A binder for this site must combine greasy and charged chemistry: the target's strands set isoleucines and tyrosines beside aspartates, and a lysine-rich N-terminal segment lies nearby. The target is a bacterial DUF5659 domain-containing protein, possibly just one domain of it, and the binder is a nanobody.

Target sequence: MIKKELREDDYFISQELSLVAALIAWDFPLIDIDKTNPKKMSFIFYNSSKLQKAIQSYWNESVKVSPKKYFYALKDVKSRIYGC

Starting nanobody: QVQLVESGGGVVQPGRSLRLSCAASGSISIFIDMGWYRQAPGKQRELVASITNRDGTTNYADSVKGRFTISRDNSKNTMYLQMNSLKPEDTAVYYCYAVRIRVDSSGGYKGIEYWGQGTQVTVSS

Co-folded model of the target and the binder:
């Protein structure tokens, strides 16, 4: 059986809903939600230099997001968490 | 619990075509990698074809290049293997597989493999 080894930096994982909503509002696709721990779900993204720059800008408060896009991104994530 | 079910196998004459399907019980958009393995009697299981989710990059065993085509249809949650110009050497049980990312207890992540039960393809005159 041959499969590709996963690299440590191929994926970005976050449990922080505010960051996740911002990434979705900036059009980074969400691969999956790991719901194994329902009290602390993990959100999975493909890693990239573009993603890492966006994360850095989020923490530095050096970029802005449309309030409307952010609201819909948050609504989308909540819908996927609860399955409705 | 993700389930994968193969279909489309059968008995065909050399030179004919078959299309295998691998239907998932849920969305296939969550799989970072999907593909097909086969196992002939008395042989080791071998990779036939694979496709990545990120950019659709495909990989094929040399023995099937130019004859087989792997594809995904996210709207039907199904992966396909189009097998053209079939040869007796293609006789095997064909298994679909998929890989999903799960977070481990240490905060890292790992690939979890899912496998179908297999479908028989027999190419004989």
């Amino acid at each position: 059986m041959i499969k590709k080894e996963l690299r440590e930096d191929d994926y970005f994982i976050s449990q922080e809903l505010s960051l996740v909503a911002a990434l979705i509002a900036w059009d980074f696709p969400l691969i999956d939600i790991d719901k194994t721990n329902p009290k602390k779900m993990s959100f999975i993204f493909y890693n990239s230099s573009k993603l890492q720059k966006a994360i850095q800008s989020y923490w530095n408060e050096s970029v802005k997001v449309s309030p409307k896009k952010y609201f819909y991104a948050l609504k989308d994530v909540k819908s996927r968490i609860y399955g409705c | 619990q993700v389930q994968l079910v193969e279909s489309g196998g059968g008995v065909v004459q050399p030179g004919r075509s078959l299309r295998l399907s691998c239907a998932a019980s849920g969305s296939i958009s969550i799989f970072i990698d999907m593909g097909w393995y086969r196992q002939a009697p008395g042989k080791q299981r071998e990779l036939v074809a694979s496709i990545t989710n990120r950019d659709g990059t495909t990989n094929y065993a040399d023995s099937v290049k130019g004859r087989f085509t792997i594809s995904r249809d996210n709207s039907k949650n199904t992966m396909y293997l189009q097998m053209n110009s079939l040869k007796p050497e293609d006789t095997a049980v064909y298994y679909c597989y998929a890989v999903r990312i799960r977070v481990d207890s240490s905060g890292g992540y790992k690939g979890i493999e899912y496998w179908g039960q297999g479908t028989q393809v027999t190419v004989s005159s």

Every structure here is predicted, and every outcome is computed from the modelled interface rather than measured. Numbering runs sequentially along each chain, without an antibody scheme. Edited residues belong to the binder, and their contact partners to the target. Each design is made from and compared with the reference, the best design so far, which is initially the starting nanobody.

The first design combines p.Ser29Val and p.Ile32Ser in CDR1 with p.Arg102Tyr and p.Tyr109Val in CDR3. Ser29 grazes target Ile31, Ile32 packs against Tyr11 and Tyr46, and Arg102 forms salt bridges with Asp32 and Asp34. Tyr109 lies against Leu6, Glu8, Tyr11 and Ile13, and hydrogen-bonds to nearby backbone. Predicted affinity falls sharply, and no reliable pose emerges. Removing hydrophobic bulk and charge pairing together may be too costly.

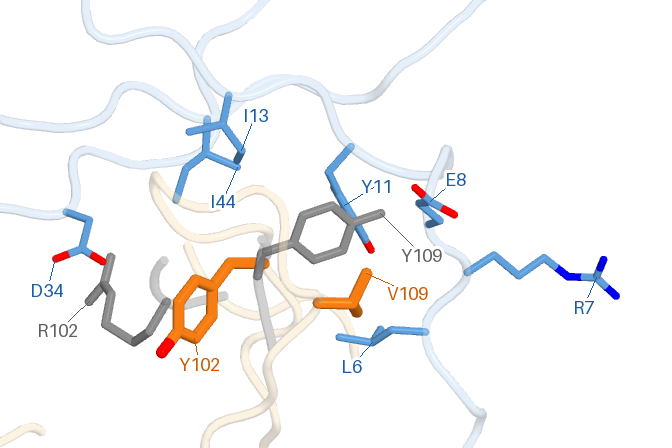
Edits p.Tyr109Val and p.Arg102Tyr are overlaid on the earlier pose near target Tyr11, Ile13 and Asp34, with old side chains gray, new ones orange and target residues blue. Dashes in these pictures mark polar contacts in a single prediction; a bond that most other predictions lack is treated as absent in the text.

Next come p.Ser29Tyr, p.Thr57Ile and p.Tyr109Ile. Ser29 and Tyr109 have the contacts just described, while Thr57 in CDR2 has no steady partner. The edits are predicted to stabilize the complex, and this design becomes the reference. Tyr29 packs against target Ile31, and Ile57 stays unengaged. Ile109 keeps the tyrosine's packing partners without its backbone hydrogen bonds, suggesting that those bonds are dispensable.

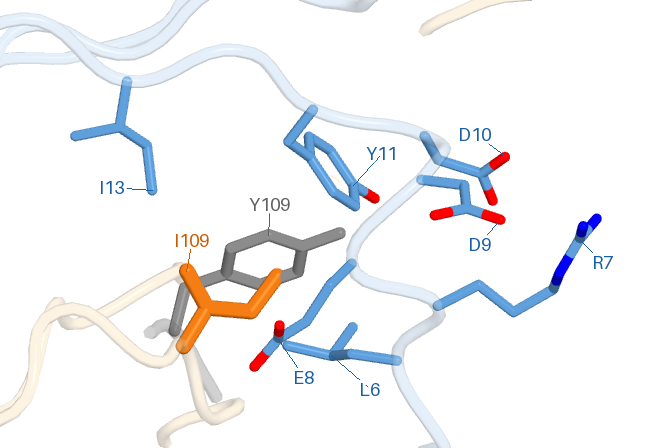
Edit p.Tyr109Ile is shown beside target Leu6, Glu8, Tyr11 and Ile13.

The following design carries p.Asp33Glu, p.Val99Thr, p.Asp104Leu and p.Glu113Asp. Asp33 pairs with target Lys4, which Val99 also touches; Asp104 has no stable contact; Glu113 meets Ile2 and the Lys3 backbone. Predicted affinity rises, and all four edits pass into the new reference. Target Lys3 now hydrogen-bonds to Thr99 and forms a salt bridge with Asp113, while Glu33 only brushes it and Leu104 remains free. Binder framework residues Leu47 and Ala61 gain packing against target Met1, and Leu47 also against Lys3. Short polar side chains may help seat this N-terminal segment.

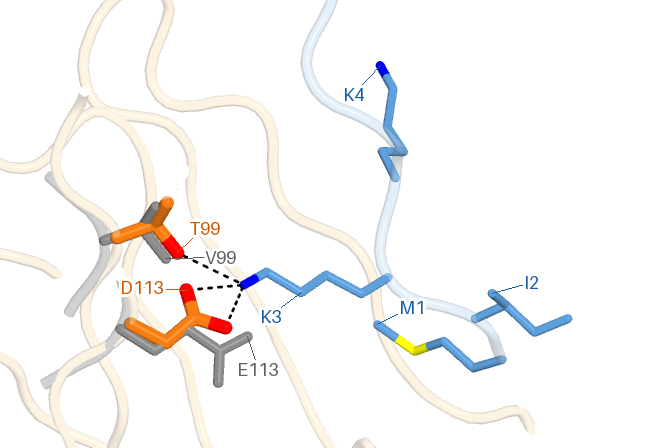
Edits p.Glu113Asp and p.Val99Thr appear with target Met1 through Lys4.

Edits p.Tyr29Ser, p.Ile32Leu, p.Thr99Ser and p.Val103Ile alter the contacts with target Ile31, the two tyrosines, Lys3 and a strand patch, respectively. There, Val103 packs against Ile13, Asp34, Ser42 and Ile44 and bonds to Asp34 through its backbone. The result is a large drop in predicted affinity. Ser99 and Ile103 preserve their contacts, but Ser29 scarcely reaches Ile31 and Leu32 loses Tyr46, so thinner CDR1 packing is a plausible cause.

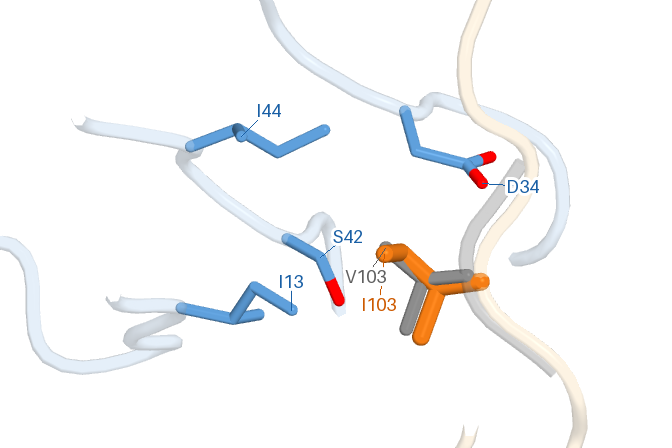
Edit p.Val103Ile is drawn among target Ile13, Asp34, Ser42 and Ile44.

Another design joins p.Tyr29Trp, p.Arg54Gly, p.Asn59Gln and p.Arg102Asn. In the reference, Tyr29 rests on target Ile31, Arg54 packs against Tyr46 and bonds to the Asn47 backbone, Asn59 skims Met1, and Arg102 engages Asp34 and Thr36. These edits are predicted to destabilize the complex severely. Trp29 finds no steady partner, Gly54 gives up the arginine's contacts, and Gln59 changes little. Neutral Asn102 retains Thr36 but loses the salt bridge. The losses probably add up.

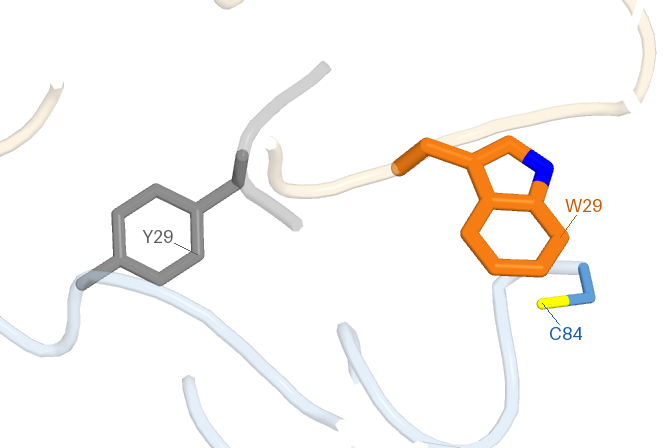
For p.Tyr29Trp, the old binder is overlaid on the new pose, with target Cys84 drawn.

Both arginines change again with p.Ile30Leu, p.Arg54Trp, p.Arg100Lys and p.Arg102Asn. Of the other two residues, Ile30 packs against target Asp32 and Arg100 pairs with its charge. Predicted affinity falls. Leu30 spreads over target Leu30 through Ile33, Trp54 covers Tyr11, Ile31 and Tyr46, Lys100 keeps the salt bridge, and Asn102 hydrogen-bonds to Asp34 and Thr36. The added contacts may not repay the lost charge at 102 or the lost contacts of binder Tyr29, Ile32 and Asn53.

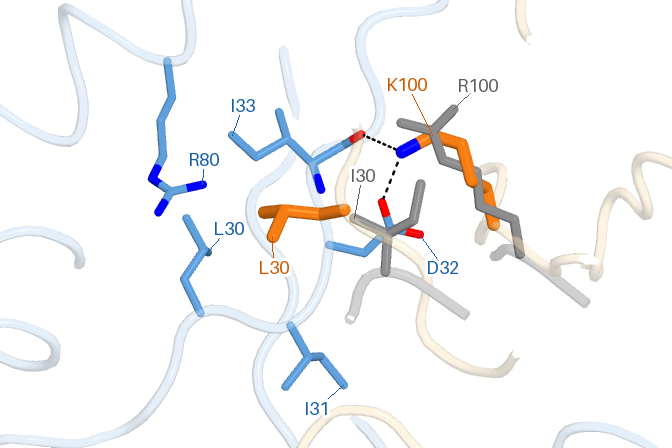
Edits p.Ile30Leu and p.Arg100Lys are shown with target Leu30 through Ile33 and Arg80.

With p.Tyr29Asn, p.Glu33Ala and p.Asn53Phe, the contacts at stake are packing against target Ile31, a light touch on Lys3 and a hydrogen bond to Tyr46. The set is predicted to destabilize the complex. All three replacements make only glancing contact, and binder Thr99 loses its bond to Lys3. Phenylalanine cannot reproduce the asparagine's hydrogen bond, which may contribute.

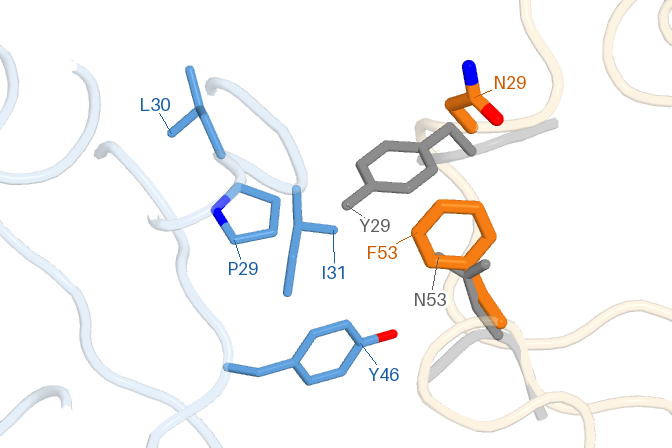
Edits p.Tyr29Asn and p.Asn53Phe appear near target Ile31 and Tyr46.

Edits p.Tyr29Ser, p.Thr99Val, p.Ile109Tyr and p.Asp113Glu restore four starting residues. Tyr29 touches target Ile31, Ile109 occupies the patch around Tyr11, and Thr99 and Asp113 hold Lys3. Here predicted affinity falls. Tyr109 regains its backbone bonds, but Ser29 barely meets Ile31, Val99 and Glu113 turn toward Ile2, and the framework leaves Met1. Releasing Lys3 plausibly helps outweigh the recovered bonds.

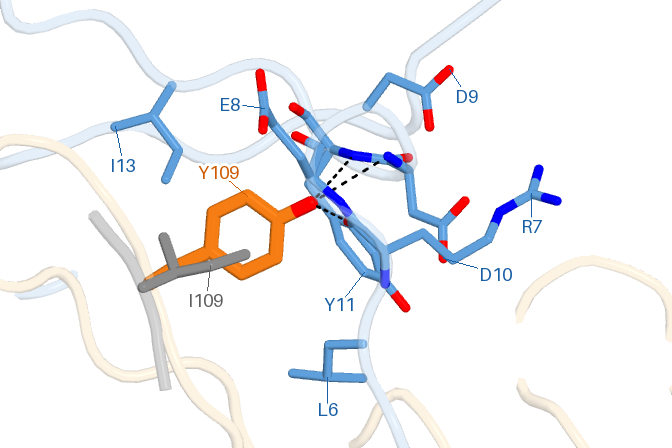
Edit p.Ile109Tyr is shown against target Leu6 through Tyr11 and Ile13.

A related design repeats p.Tyr29Ser, p.Ile109Tyr and p.Asp113Glu at those same contacts and adds p.Ile112Tyr, where isoleucine has no steady partner. Predicted affinity falls steeply. The pose shifts, with Tyr112 against target Met1 and Lys3 and Glu113 bonded backbone to backbone with Ile2. The bulky ring may displace the N-terminal segment from the framework, although those contacts also vanish in the preceding design without it.

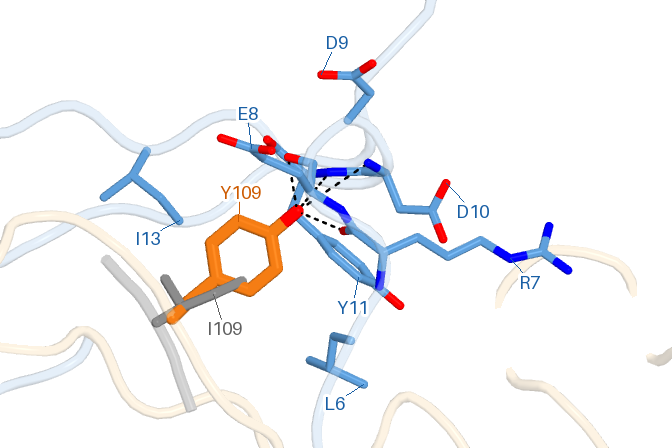
Edit p.Ile109Tyr is drawn in this design beside target Leu6, Glu8, Tyr11 and Ile13.

The set p.Ile30His, p.Ile32Tyr, p.Glu33Asn and p.Ile109His replaces residues touching target Asp32, the two tyrosines, Lys3 and the Leu6 to Ile13 patch, respectively. It is predicted to destabilize the complex greatly, leaving no credible pose. Three isoleucines become more polar rings, which may fit these surfaces poorly.

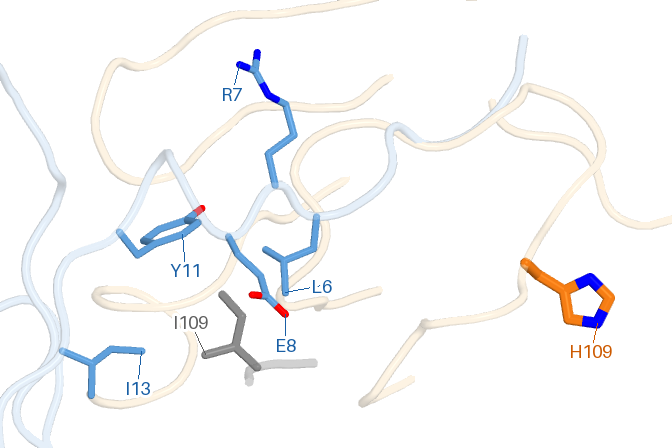
Edit p.Ile109His is overlaid on the earlier pose near target Leu6, Tyr11 and Ile13.

In the design with p.Arg54Leu, p.Tyr97Leu, p.Thr99Gln and p.Ile101Lys, the outgoing Arg54 contacts target Tyr46 and Asn47, Tyr97 and Thr99 flank Lys3, and Ile101 packs against Tyr11 and Ile44. A steep fall in predicted affinity follows. The binder cannot be placed with confidence, but burying a lysine's charge against that largely nonpolar pair is a likely liability.

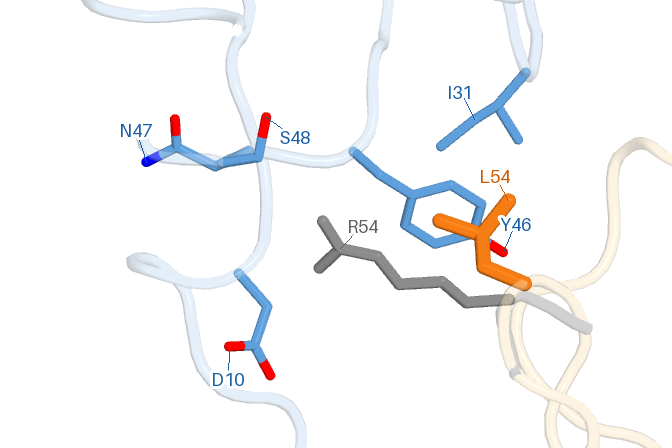
Edit p.Arg54Leu is superimposed on the earlier pose beside target Tyr46 and Asn47.

Three adjacent edits, p.Ile101Trp, p.Arg102Gln and p.Val103Phe, alter the CDR3 stretch that meets target Tyr11, Ile44, Asp34 and Ile13. Predicted affinity falls heavily, with no dependable pose. Two large rings may overfill spaces suited to compact side chains, while glutamine removes the charge facing Asp34.

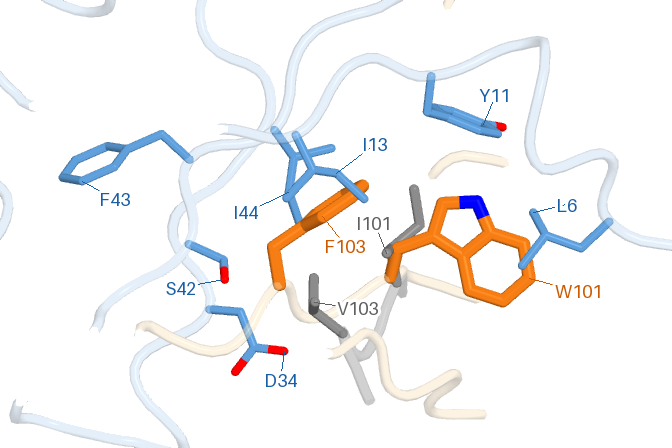
Edits p.Val103Phe and p.Ile101Trp are overlaid on the earlier pose near target Tyr11, Ile13 and Ile44.

Edits p.Ile32Leu, p.Arg54Pro, p.Ile101Lys and p.Ile109Thr involve three isoleucines that each touch target Tyr11 and the arginine on Tyr46. Together they are predicted to destabilize the complex profoundly. The placement is uncertain; added charge and polarity around Tyr11 could be responsible, as could proline's constraint on CDR2.

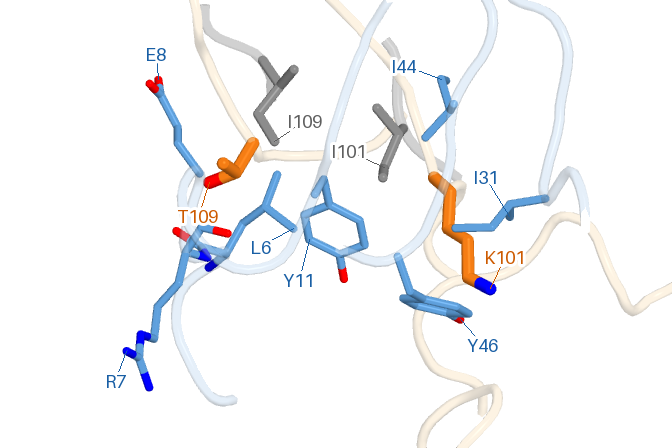
Edits p.Ile109Thr and p.Ile101Lys are overlaid on the earlier pose around target Leu6, Tyr11 and Ile44.

Next, p.Tyr29Leu, p.Ile32Lys, p.Asn59Tyr and p.Ile101Pro change the residues on target Ile31, Tyr11 and Tyr46, Met1, and Tyr11 and Ile44, respectively. Predicted affinity plunges, and the model finds no convincing pose. Lysine brings charge into a hydrophobic cluster, and proline may distort CDR3.

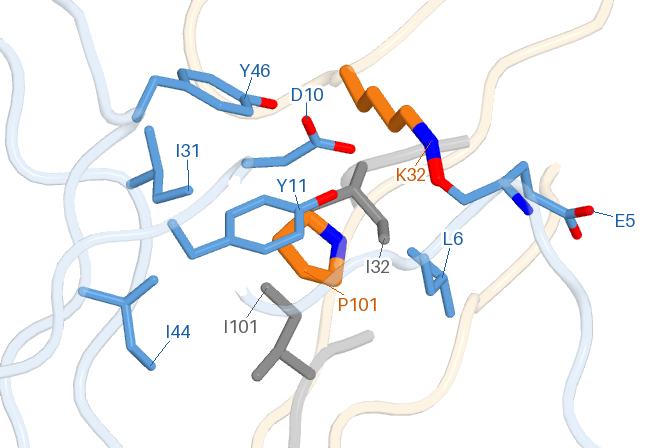
Edits p.Ile32Lys and p.Ile101Pro appear with target Tyr11, Ile44 and Tyr46.

The combination p.Arg54Asn, p.Ile101Tyr and p.Val103Ile affects the contacts with target Tyr46 and Asn47 and both residues resting on Ile44. It is predicted to destabilize the complex strongly. No pose is trustworthy, though enlarging both CDR3 side chains could crowd the strands.

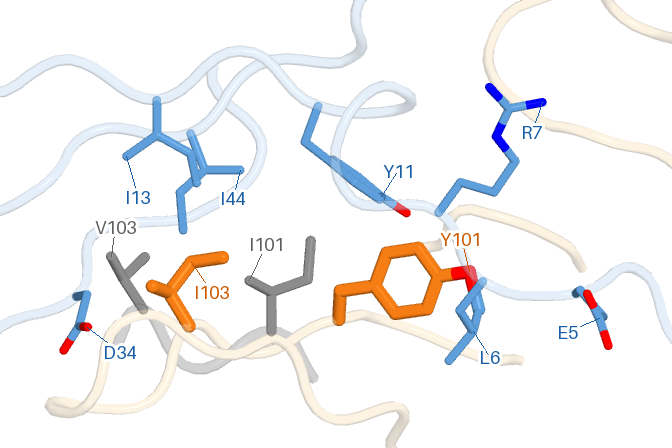
Edits p.Val103Ile and p.Ile101Tyr are shown near target Tyr11, Ile13 and Ile44.

Another design brings together p.Arg54Tyr, p.Arg102Met, p.Ile109Thr and p.Gly111Asn. The arginines contact target Tyr46 and Asp34, respectively, Ile109 covers the Tyr11 patch, and Gly111 grazes Leu6. Predicted affinity falls a long way, without a well-defined pose. Losing two positive charges against a surface bearing several acids is one possible explanation.

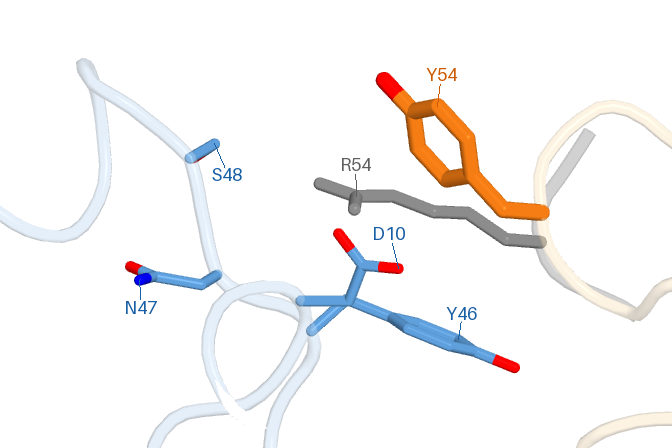
Edit p.Arg54Tyr is overlaid on the earlier pose near target Asp10, Tyr46 and Asn47.

Edits p.Ile32Leu, p.Arg54Gln and p.Val103Leu replace two residues touching target Tyr46 and the valine against Ile13 and Ile44. The outcome is a major loss of predicted affinity, and the pose is unresolved. Both leucines remain hydrophobic, so shape may matter here, although the arginine's removal could equally be at fault.

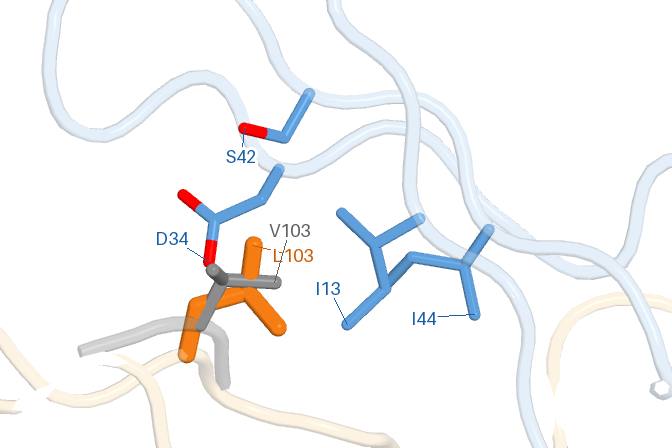
Edit p.Val103Leu is drawn with target Ile13, Asp34, Ser42 and Ile44.

With p.Ile32Phe, p.Glu33Trp, p.Ile101Leu and p.Ile109Tyr, all three isoleucines around target Tyr11 change, as does the glutamate near Lys3. These edits are predicted to destabilize the complex greatly. Phe32 trades Tyr46 for Leu6, Leu101 adds Leu6, Trp33 packs against Lys3 and Lys4, and Tyr109 bonds to backbone. Binder Thr99 and Leu47 lose Lys3, but the contacts do not readily explain so large a fall.

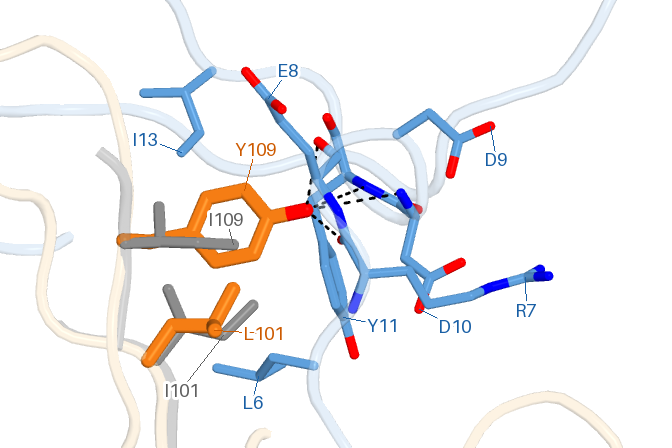
Edits p.Ile109Tyr and p.Ile101Leu appear beside target Leu6, Tyr11 and Ile13.

Edits p.Tyr29Trp, p.Ile30Leu, p.Ile101Ser and p.Asp113Phe replace the partners of target Ile31, Asp32, Tyr11 and Ile44, and Lys3, respectively. Predicted affinity falls sharply, with no reliable placement. Serine probably leaves a hydrophobic gap, and phenylalanine cannot pair with the lysine's charge.

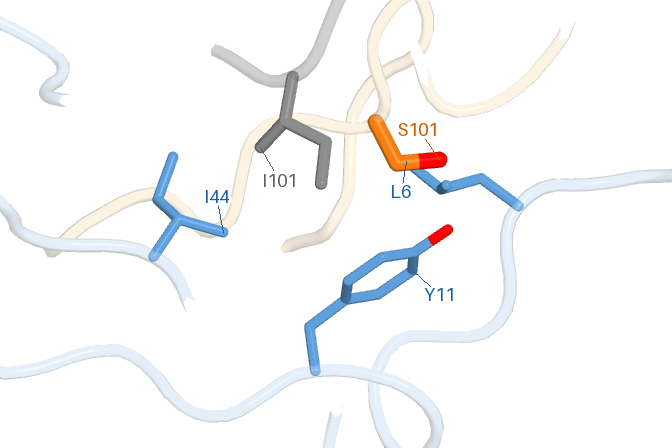
Edit p.Ile101Ser is overlaid on the earlier pose near target Leu6, Tyr11 and Ile44.

The best design overall is the third, carrying p.Ser29Tyr, p.Asp33Glu, p.Thr57Ile, p.Val99Thr, p.Asp104Leu, p.Tyr109Ile and p.Glu113Asp. Its predicted affinity is far above that of the start, and its interface is modelled with moderate confidence.

Final nanobody: QVQLVESGGGVVQPGRSLRLSCAASGSIYIFIEMGWYRQAPGKQRELVASITNRDGITNYADSVKGRFTISRDNSKNTMYLQMNSLKPEDTAVYYCYATRIRVLSSGGIKGIDYWGQGTQVTVSS

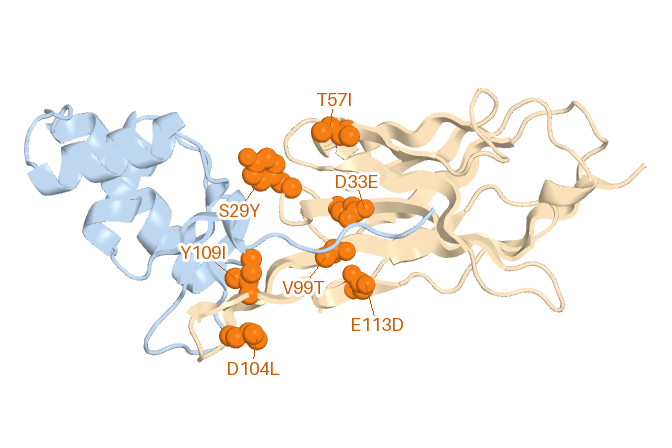
The final complex shows the target in pale blue, the binder in pale orange and side chains that differ from the start as orange spheres.

Because edits always come in groups, each positional preference is an inference. The predictions favor compact, beta-branched hydrophobic side chains at the centre: binder Ile32, Ile101, Val103 and Ile109 against target Tyr11, Ile13, Ile44 and Tyr46. Every design altering binder position 32, 101 or 103 fares far worse, even with leucine.

Around this core, the predictions favor binder Tyr29 on target Ile31, Asn53 and Arg54 at target Tyr46, and positive charges at binder positions 100 and 102 facing target Asp32 and Asp34. Target Lys3 appears best served by a hydroxyl at binder position 99 and a short acid at 113, with the framework resting on target Met1. They disfavor charge, proline or extra bulk in the core, removal of the arginines at 54 and 102, and added contacts that come at the expense of this arrangement.